The target is an HTH cro/C1-type domain-containing protein.

Target sequence: MELSYKRLFKKLIDLDMQHNELMEKANVSRSTFYKLKNGENVTTDVLLRICDALDCDISEIVECIKND

Starting binder sequence: SLKEVKRKYKIVQKKLRKTHRKVRKKIEKFGVTEEQRFELLYASNNAYDDILDEAFELLKEGVSVKDVVKAGKKAFKKFLKKMKKIAKILRKMN

The two are predicted to dock like this:
Amino acid sequence: MELSYKRLFKKLIDLDMQHNELMEKANVSRSTFYKLKNGENVTTDVLLRICDALDCDISEIVECIKND
Amino acid sequence: SLKEVKRKYKIVQKKLRKTHRKVRKKIEKFGVTEEQRFELLYASNNAYDDILDEAFELLKEGVSVKDVVKAGKKAFKKFLKKMKKIAKILRKMN
Repeated sequence: MELSYKRLFKKLIDLDMQHNELMEKANVSRSTFYKLKNGENVTTDVLLRICDALDCDISEIVECIKND
Repeated sequence: SLKEVKRKYKIVQKKLRKTHRKVRKKIEKFGVTEEQRFELLYASNNAYDDILDEAFELLKEGVSVKDVVKAGKKAFKKFLKKMKKIAKILRKMN
């Protein structure tokens, strides 16, 4: 079971929000944002800050992917 | 100084954001599938990240805001030319 952030990046496209704008609004460092781009784990605090900035639920930015 | 570079970088970001928006609007008109549209727009967001990274390095080297913005616009023009070629291929495959 792995996390995917594809929903986040699709949401940013639908909102016409550039990556640096999200980083500013959510107070997410460039190194942490790199983790999101690379599919690496981030803290739940980071995810909550992103949800707060986008006014959305965590289900709208992450999903669980089964390793079959 | 780093404070002055960061101030100039903010100006560059604002100007190149407008260019990126124009590039995205053109991609929206390519007439590709929704999944293909997503992939091209995602590529444009990543290209913007790279263009901004290069812009920051150029500012640290003392390049003027005007010349950094010009370089960023040129990079977007090259990117868009590549995306148009890819979109043409994708449309033929659809």

All structures and binding effects here are predictions drawn from modelled interfaces, not measurements.

What happens with E to D at position 35, in the binder's second helix, where glutamate forms a salt bridge with target K6? Predicted binding is about the same, and the starting design stays. The shorter aspartate makes no lasting contact, which suggests that this bridge contributes little.

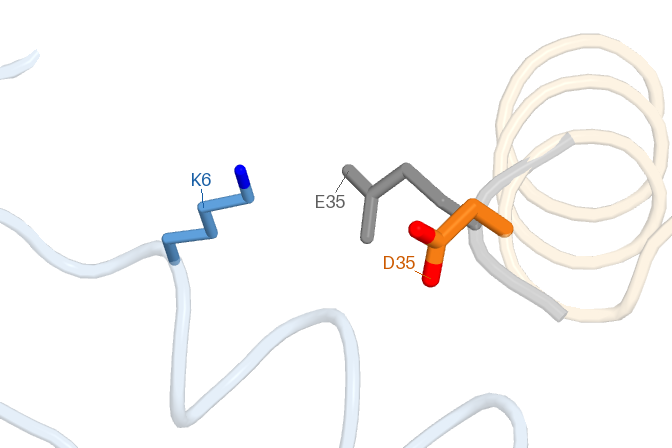
E to D at position 35 beside target K6, with the old side chain gray, the new one orange and the target residue blue. These views use one predicted model apiece and draw its polar contacts as dashes; the discussion ignores those that don't recur across predictions.

Binder N46, on the same helix, hydrogen-bonds to target K37, so what follows from N to Y at position 46? The candidate is predicted to bind worse and is set aside. It has no reliable placement on the target, so crowding by the ring is only a guess.

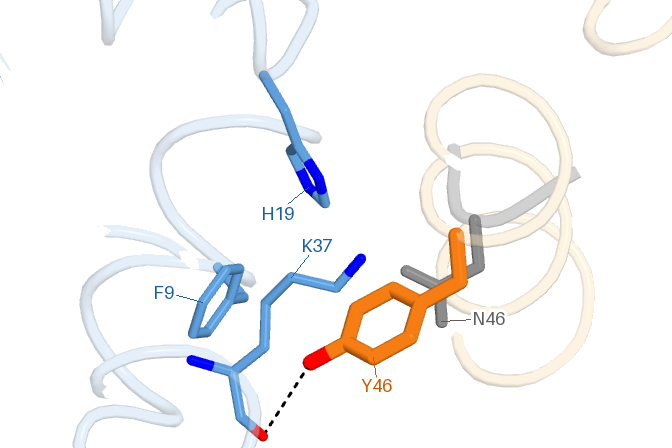
N to Y at position 46, with target F9, H19 and K37.

How about R to M at position 17 with Y to K at position 48? Both original residues lie against target Q18, and R17, in the first helix, also contacts target E21 and pairs with its charge. Together the substitutions are expected to reduce affinity greatly and are dropped. The bound arrangement is uncertain, and neither can be blamed alone.

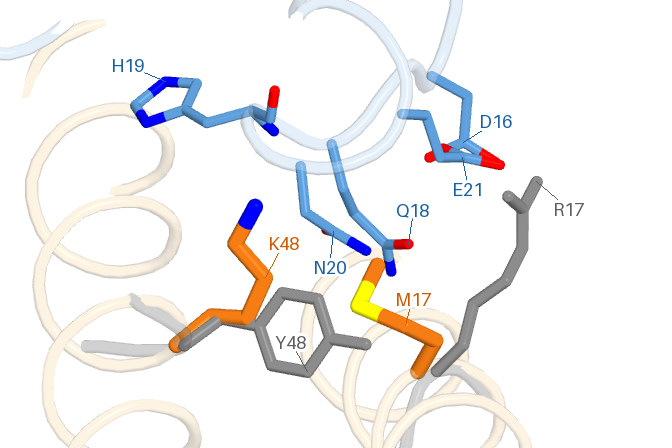
R to M at position 17 and Y to K at position 48, laid onto the earlier design's pose, near target Q18, N20 and E21.

Does E to G at position 39 matter, given that this second-helix glutamate has no consistent target partner? Predicted affinity hardly moves, so glutamate stays. Glycine finds no partner either, as suits a position with little role in binding.

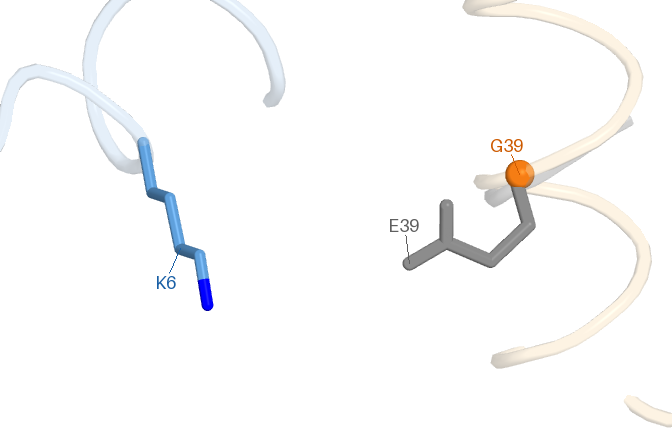
E to G at position 39, with target K6.

Binder F38 rests on target K10 and I13, and binder Y42 on target F9. What comes of F to M at position 38 plus Y to R at position 42? This candidate is predicted to bind far worse and is discarded. Its contacts cannot be assigned with confidence, but removing both rings may cost the cover over a hydrophobic patch.

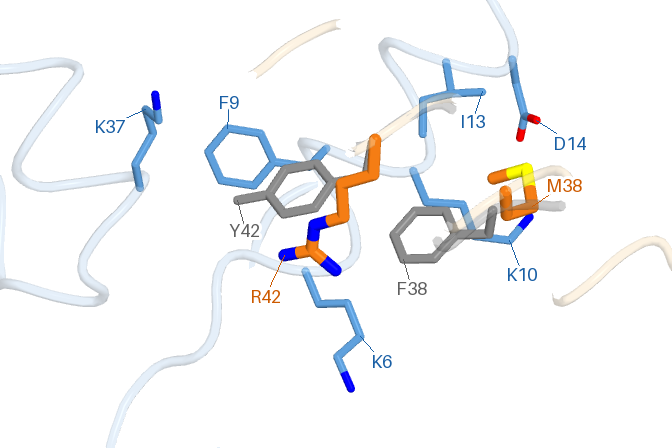
F to M at position 38 and Y to R at position 42, around target F9, K10 and I13.

What about D to P at position 53, where the second helix forms a salt bridge with target R30? Binding is predicted to be much the same, and aspartate remains. The bridge goes, as does binder L52's contact with target N20, but new bridges from binder R17 and E35 to target D16 and K10, respectively, may compensate.

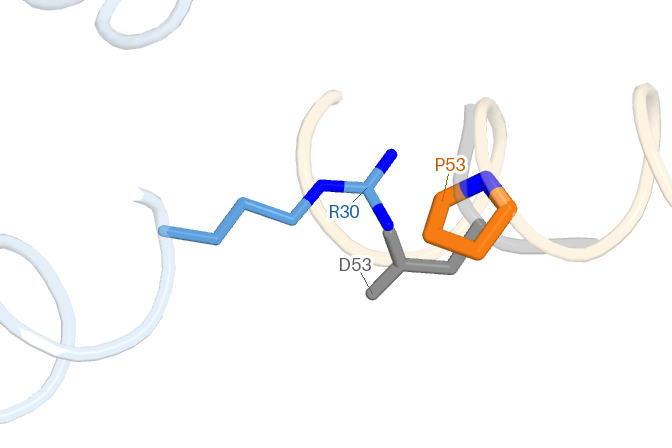
D to P at position 53, with target R30.

In the first helix, binder R24 pairs with target D16 and hydrogen-bonds to the backbone of target I13. How does R to K at position 24 fare? It is expected to enhance affinity, giving a new best design so far. Lysine keeps the salt bridge without the backbone bond, so the contacts do not explain the gain.

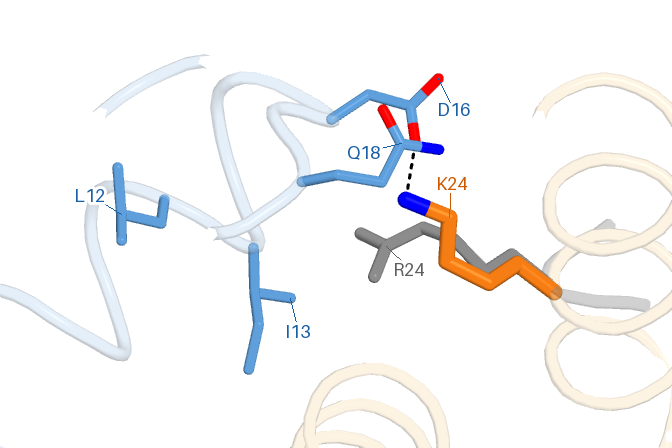
R to K at position 24, near target I13 and D16.

Binder R37 has no regular partner, and binder D50 only grazes target Y34. What do R to K at position 37 and D to G at position 50 do? They are predicted to diminish binding and are left behind. Contacts are unchanged; glycine might loosen the second helix, though its effect is not isolated.

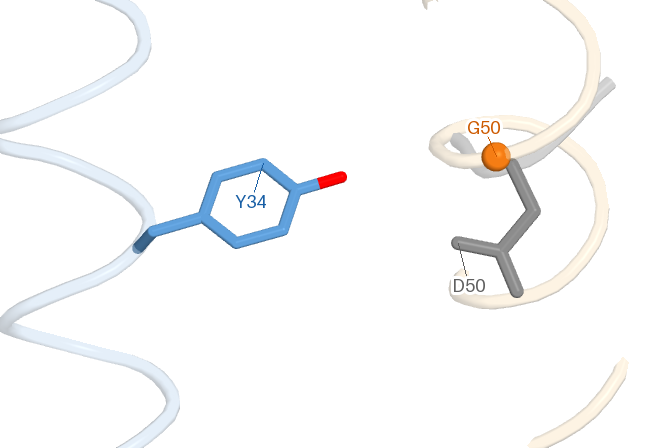
D to G at position 50, with target Y34.

What of Y to N at position 48, where the ring leans on Q18 in the target's loop? This is predicted to boost binding greatly and is carried forward. Asparagine hydrogen-bonds to target Q18 and N20, while binder R17 gains a salt bridge to target D16 and a bond to its backbone. A compact amide seems to suit this polar spot and may let the first helix settle against the loop.

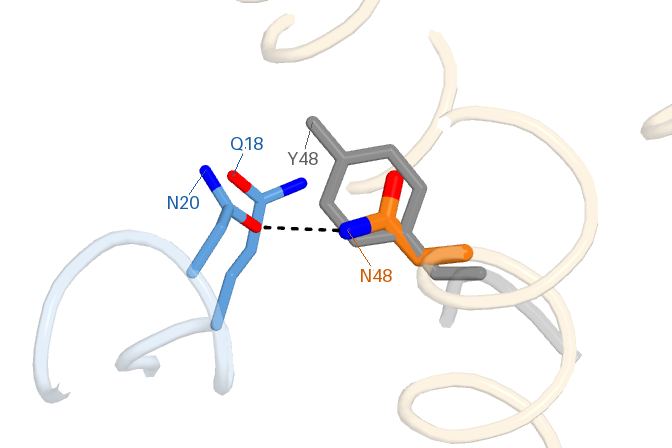
Y to N at position 48, with target Q18 and N20.

With asparagine bonded to target Q18 and N20, how does N to H at position 48 compare? The candidate is predicted to bind worse, so asparagine stays. Histidine simply rests against Q18, and binder R17 loses its hold on target D16, although the backbone of binder D49 gains a bond to target R30. The ring probably cannot reproduce the amide's geometry.

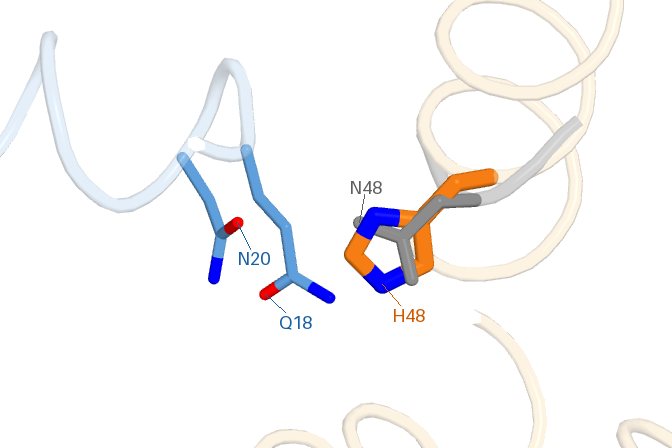
N to H at position 48, with target Q18 and N20.

Binder Q13, in the first helix, just brushes target N20, one of binder N48's two partners. What results from Q to K at position 13 with N to F at position 48? The pair is expected to reduce affinity sharply and is not kept. Lysine bridges to target E24 and binder Y9 bonds to target R30, but phenylalanine only lies against target Q18. Losing the amide's bonds and binder R17's links to target D16 may outweigh those additions.

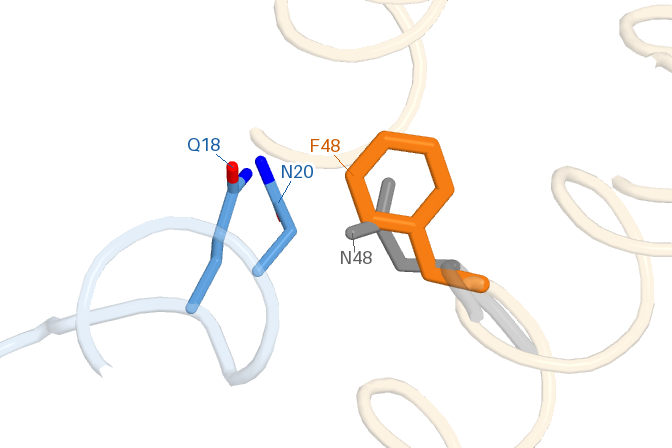
N to F at position 48, with target Q18 and N20.

Binder R17 engages target D16, Q18 and E21, and binder R21 also pairs with D16. What happens with R to K at position 17 and R to E at position 21? Predicted binding stays about level, and the arginines remain. Lysine retains target Q18 and E21, but glutamate puts a like charge near D16, and binder N48 loses its bond to Q18. The contacts leave this tolerance unexplained.

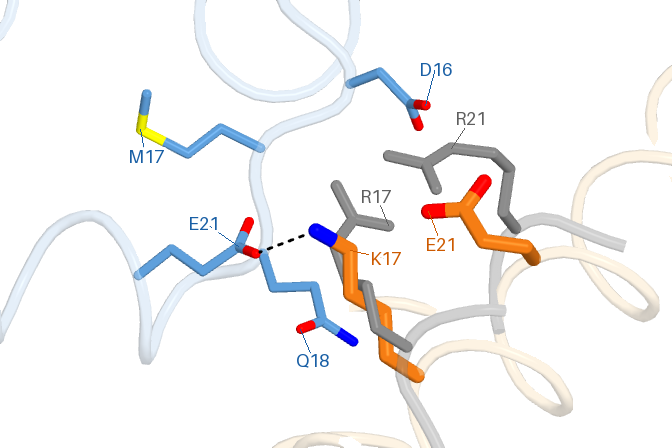
R to K at position 17 and R to E at position 21, near target D16, Q18 and E21.

Along the second helix, binder N45 sits against target H19 and binder L52 against target N20. How do N to K at position 45 and L to Q at position 52 turn out? They are predicted to diminish binding severely and are rejected. No dependable bound structure emerges; lysine may fit poorly beside H19, or leucine's packing may be missed.

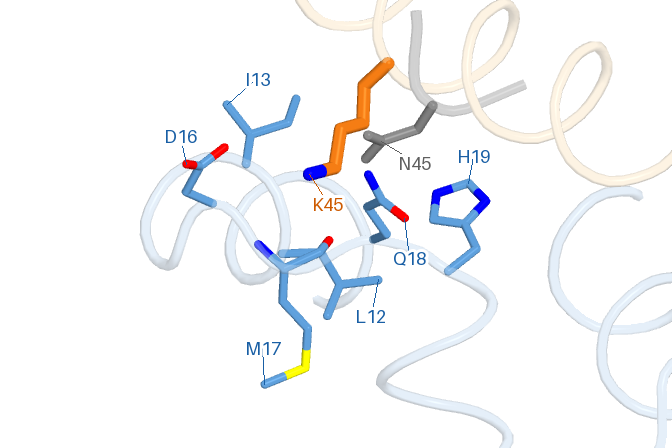
N to K at position 45, near target I13, Q18 and H19.

What if N to D at position 48, replacing the amide bonded to target Q18 and N20, comes with E to K at position 61, which has no stable contact? The candidate is predicted to bind worse and is passed over. Aspartate bonds only to N20, and lysine finds no partner. Binder R17 trades its bridges to target D16 and E21 for bonds to Q18 and N20, perhaps because the new negative charge redirects it.

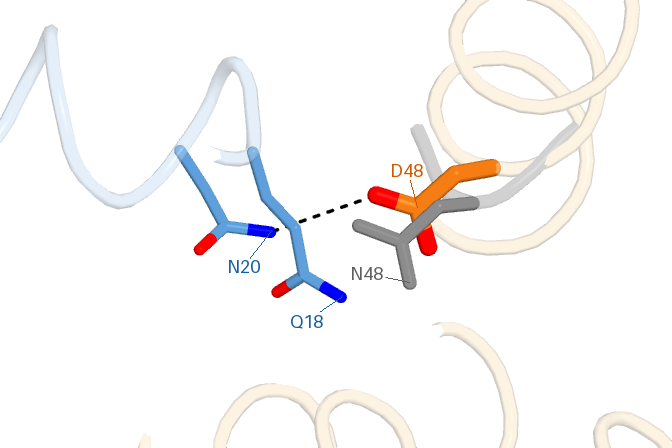
N to D at position 48, with target Q18 and N20.

Binder H20, in the first helix, touches and hydrogen-bonds to target Q18, a partner it shares with binder N48. What do H to Q at position 20 and N to F at position 48 bring? They are expected to reduce affinity, and neither is adopted. Glutamine preserves histidine's contacts, while phenylalanine again replaces hydrogen bonds with packing on Q18, a plausible cause that this pair cannot isolate.

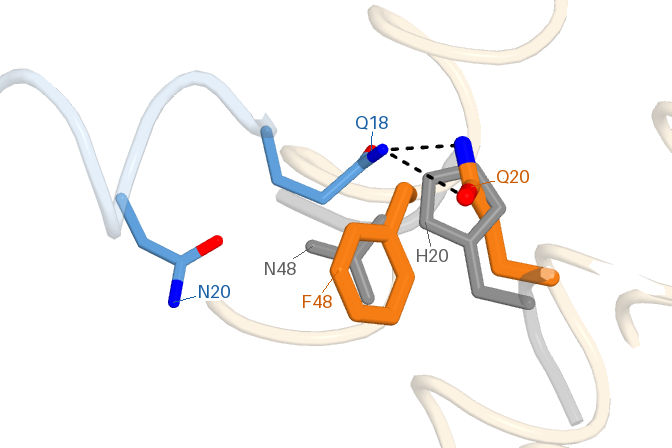
H to Q at position 20 and N to F at position 48, with target Q18 and N20.

Neither binder K18, in the first helix, nor S44, in the second, keeps contact with the target. What about K to P at position 18 with S to N at position 44? This candidate is predicted to bind better and becomes the best design so far. The new residues also lack steady partners. Binder K24 gains a bond to the backbone of target I13, while binder R17 and N48 let go of target Q18. A subtle shift of the helices could be responsible, but the contacts give no clear explanation.

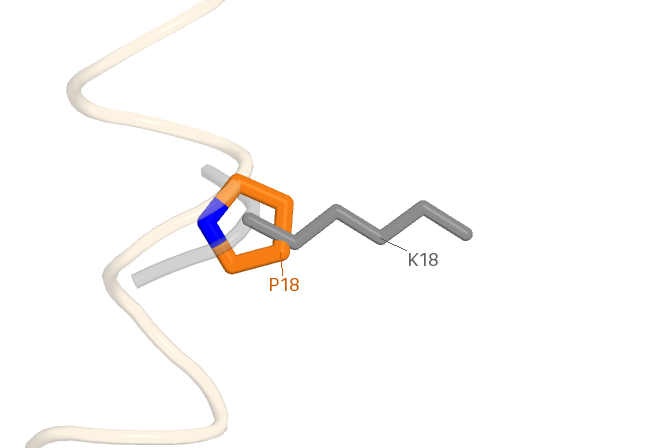
K to P at position 18, with no target residue near enough to draw.

How does N to I at position 45 play out, where asparagine lies against target H19? It is predicted to diminish binding greatly, so asparagine is retained. Isoleucine touches target Q18 as well as H19, but binder F38 loses target F9. A branched, nonpolar side chain may sit awkwardly here and disturb the neighboring packing.

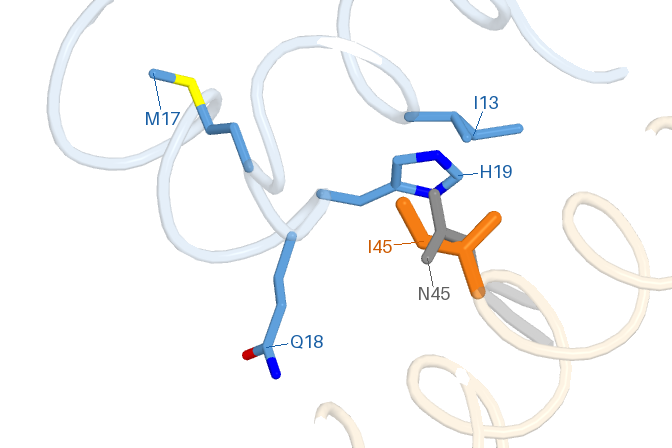
N to I at position 45, near target Q18 and H19.

What follows from H to Q at position 20, where histidine bonds to target Q18, plus V to I at position 69, a third-helix site without a target partner? The pair is expected to reduce affinity and is not taken up. Glutamine touches Q18 without the hydrogen bond, and isoleucine gains no partner. Binder R17 and N48 regain Q18, but the missing bond and binder F38's lost contact with target F9 may matter more.

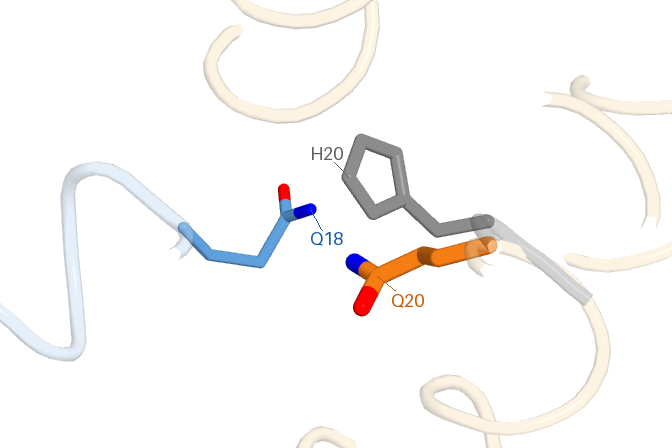
H to Q at position 20, with target Q18.

Binder F38 nestles among target K6, F9, K10 and I13, while binder D49 touches and bonds to target H19 and pairs with target K37. What do F to R at position 38 and D to S at position 49 do? The candidate is predicted to bind far worse and is dropped. Its placement is uncertain, but arginine would bring positive charge near target lysines, and serine cannot form a salt bridge.

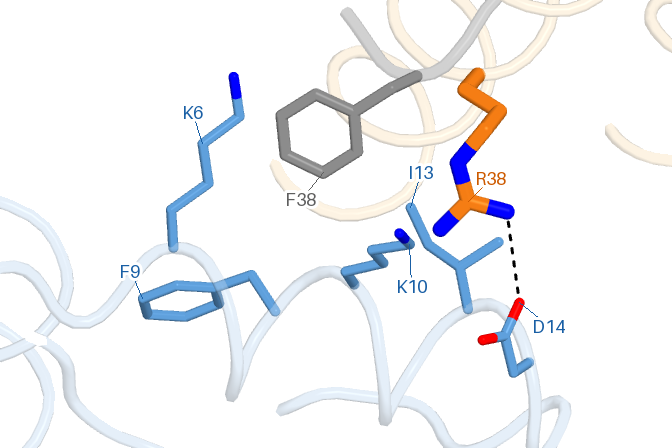
F to R at position 38, among target K6, F9, K10 and I13.

The best design overall is predicted to bind far better than the start. It carries K to P at position 18, R to K at position 24, S to N at position 44 and Y to N at position 48.

Final binder sequence: SLKEVKRKYKIVQKKLRPTHRKVKKKIEKFGVTEEQRFELLYANNNANDDILDEAFELLKEGVSVKDVVKAGKKAFKKFLKKMKKIAKILRKMN

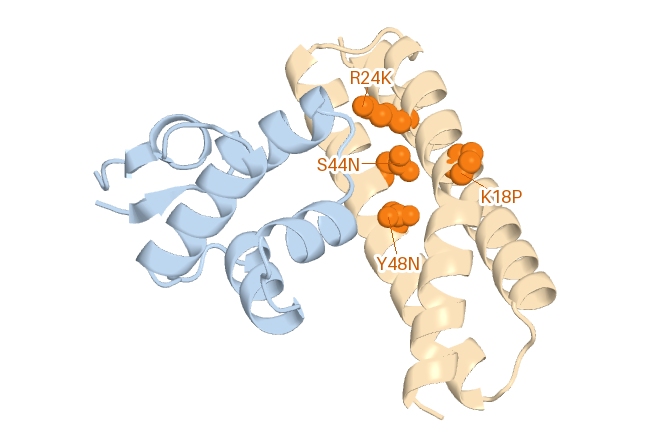
The whole final complex, with the target pale blue, the binder pale orange and side chains that differ from the start as orange spheres.

What, then, does this target want? Around target Q18, H19 and N20, the predictions favor compact polar side chains: asparagine at binder positions 45 and 48, supported by H20 and D49, the latter also reaching target K37 alongside binder N46. They favor aromatic residues at binder positions 38 and 42, which join L41 in covering target F9 and I13, although the evidence for positions 20, 38, 42 and 49 comes from paired substitutions. Positive side chains at binder positions 17, 21 and 24 meet the acidic patch of target D16 and E21, with lysine preferred at 24 and some latitude at the other two.

The salt bridges from binder positions 35 and 53 appear dispensable, while P18 and N44 are favored as a pair for unclear reasons. The predictions argue against rings, and probably charges, at position 48, larger side chains at 45 and 46, and removing the aromatic residues at 38 and 42 together.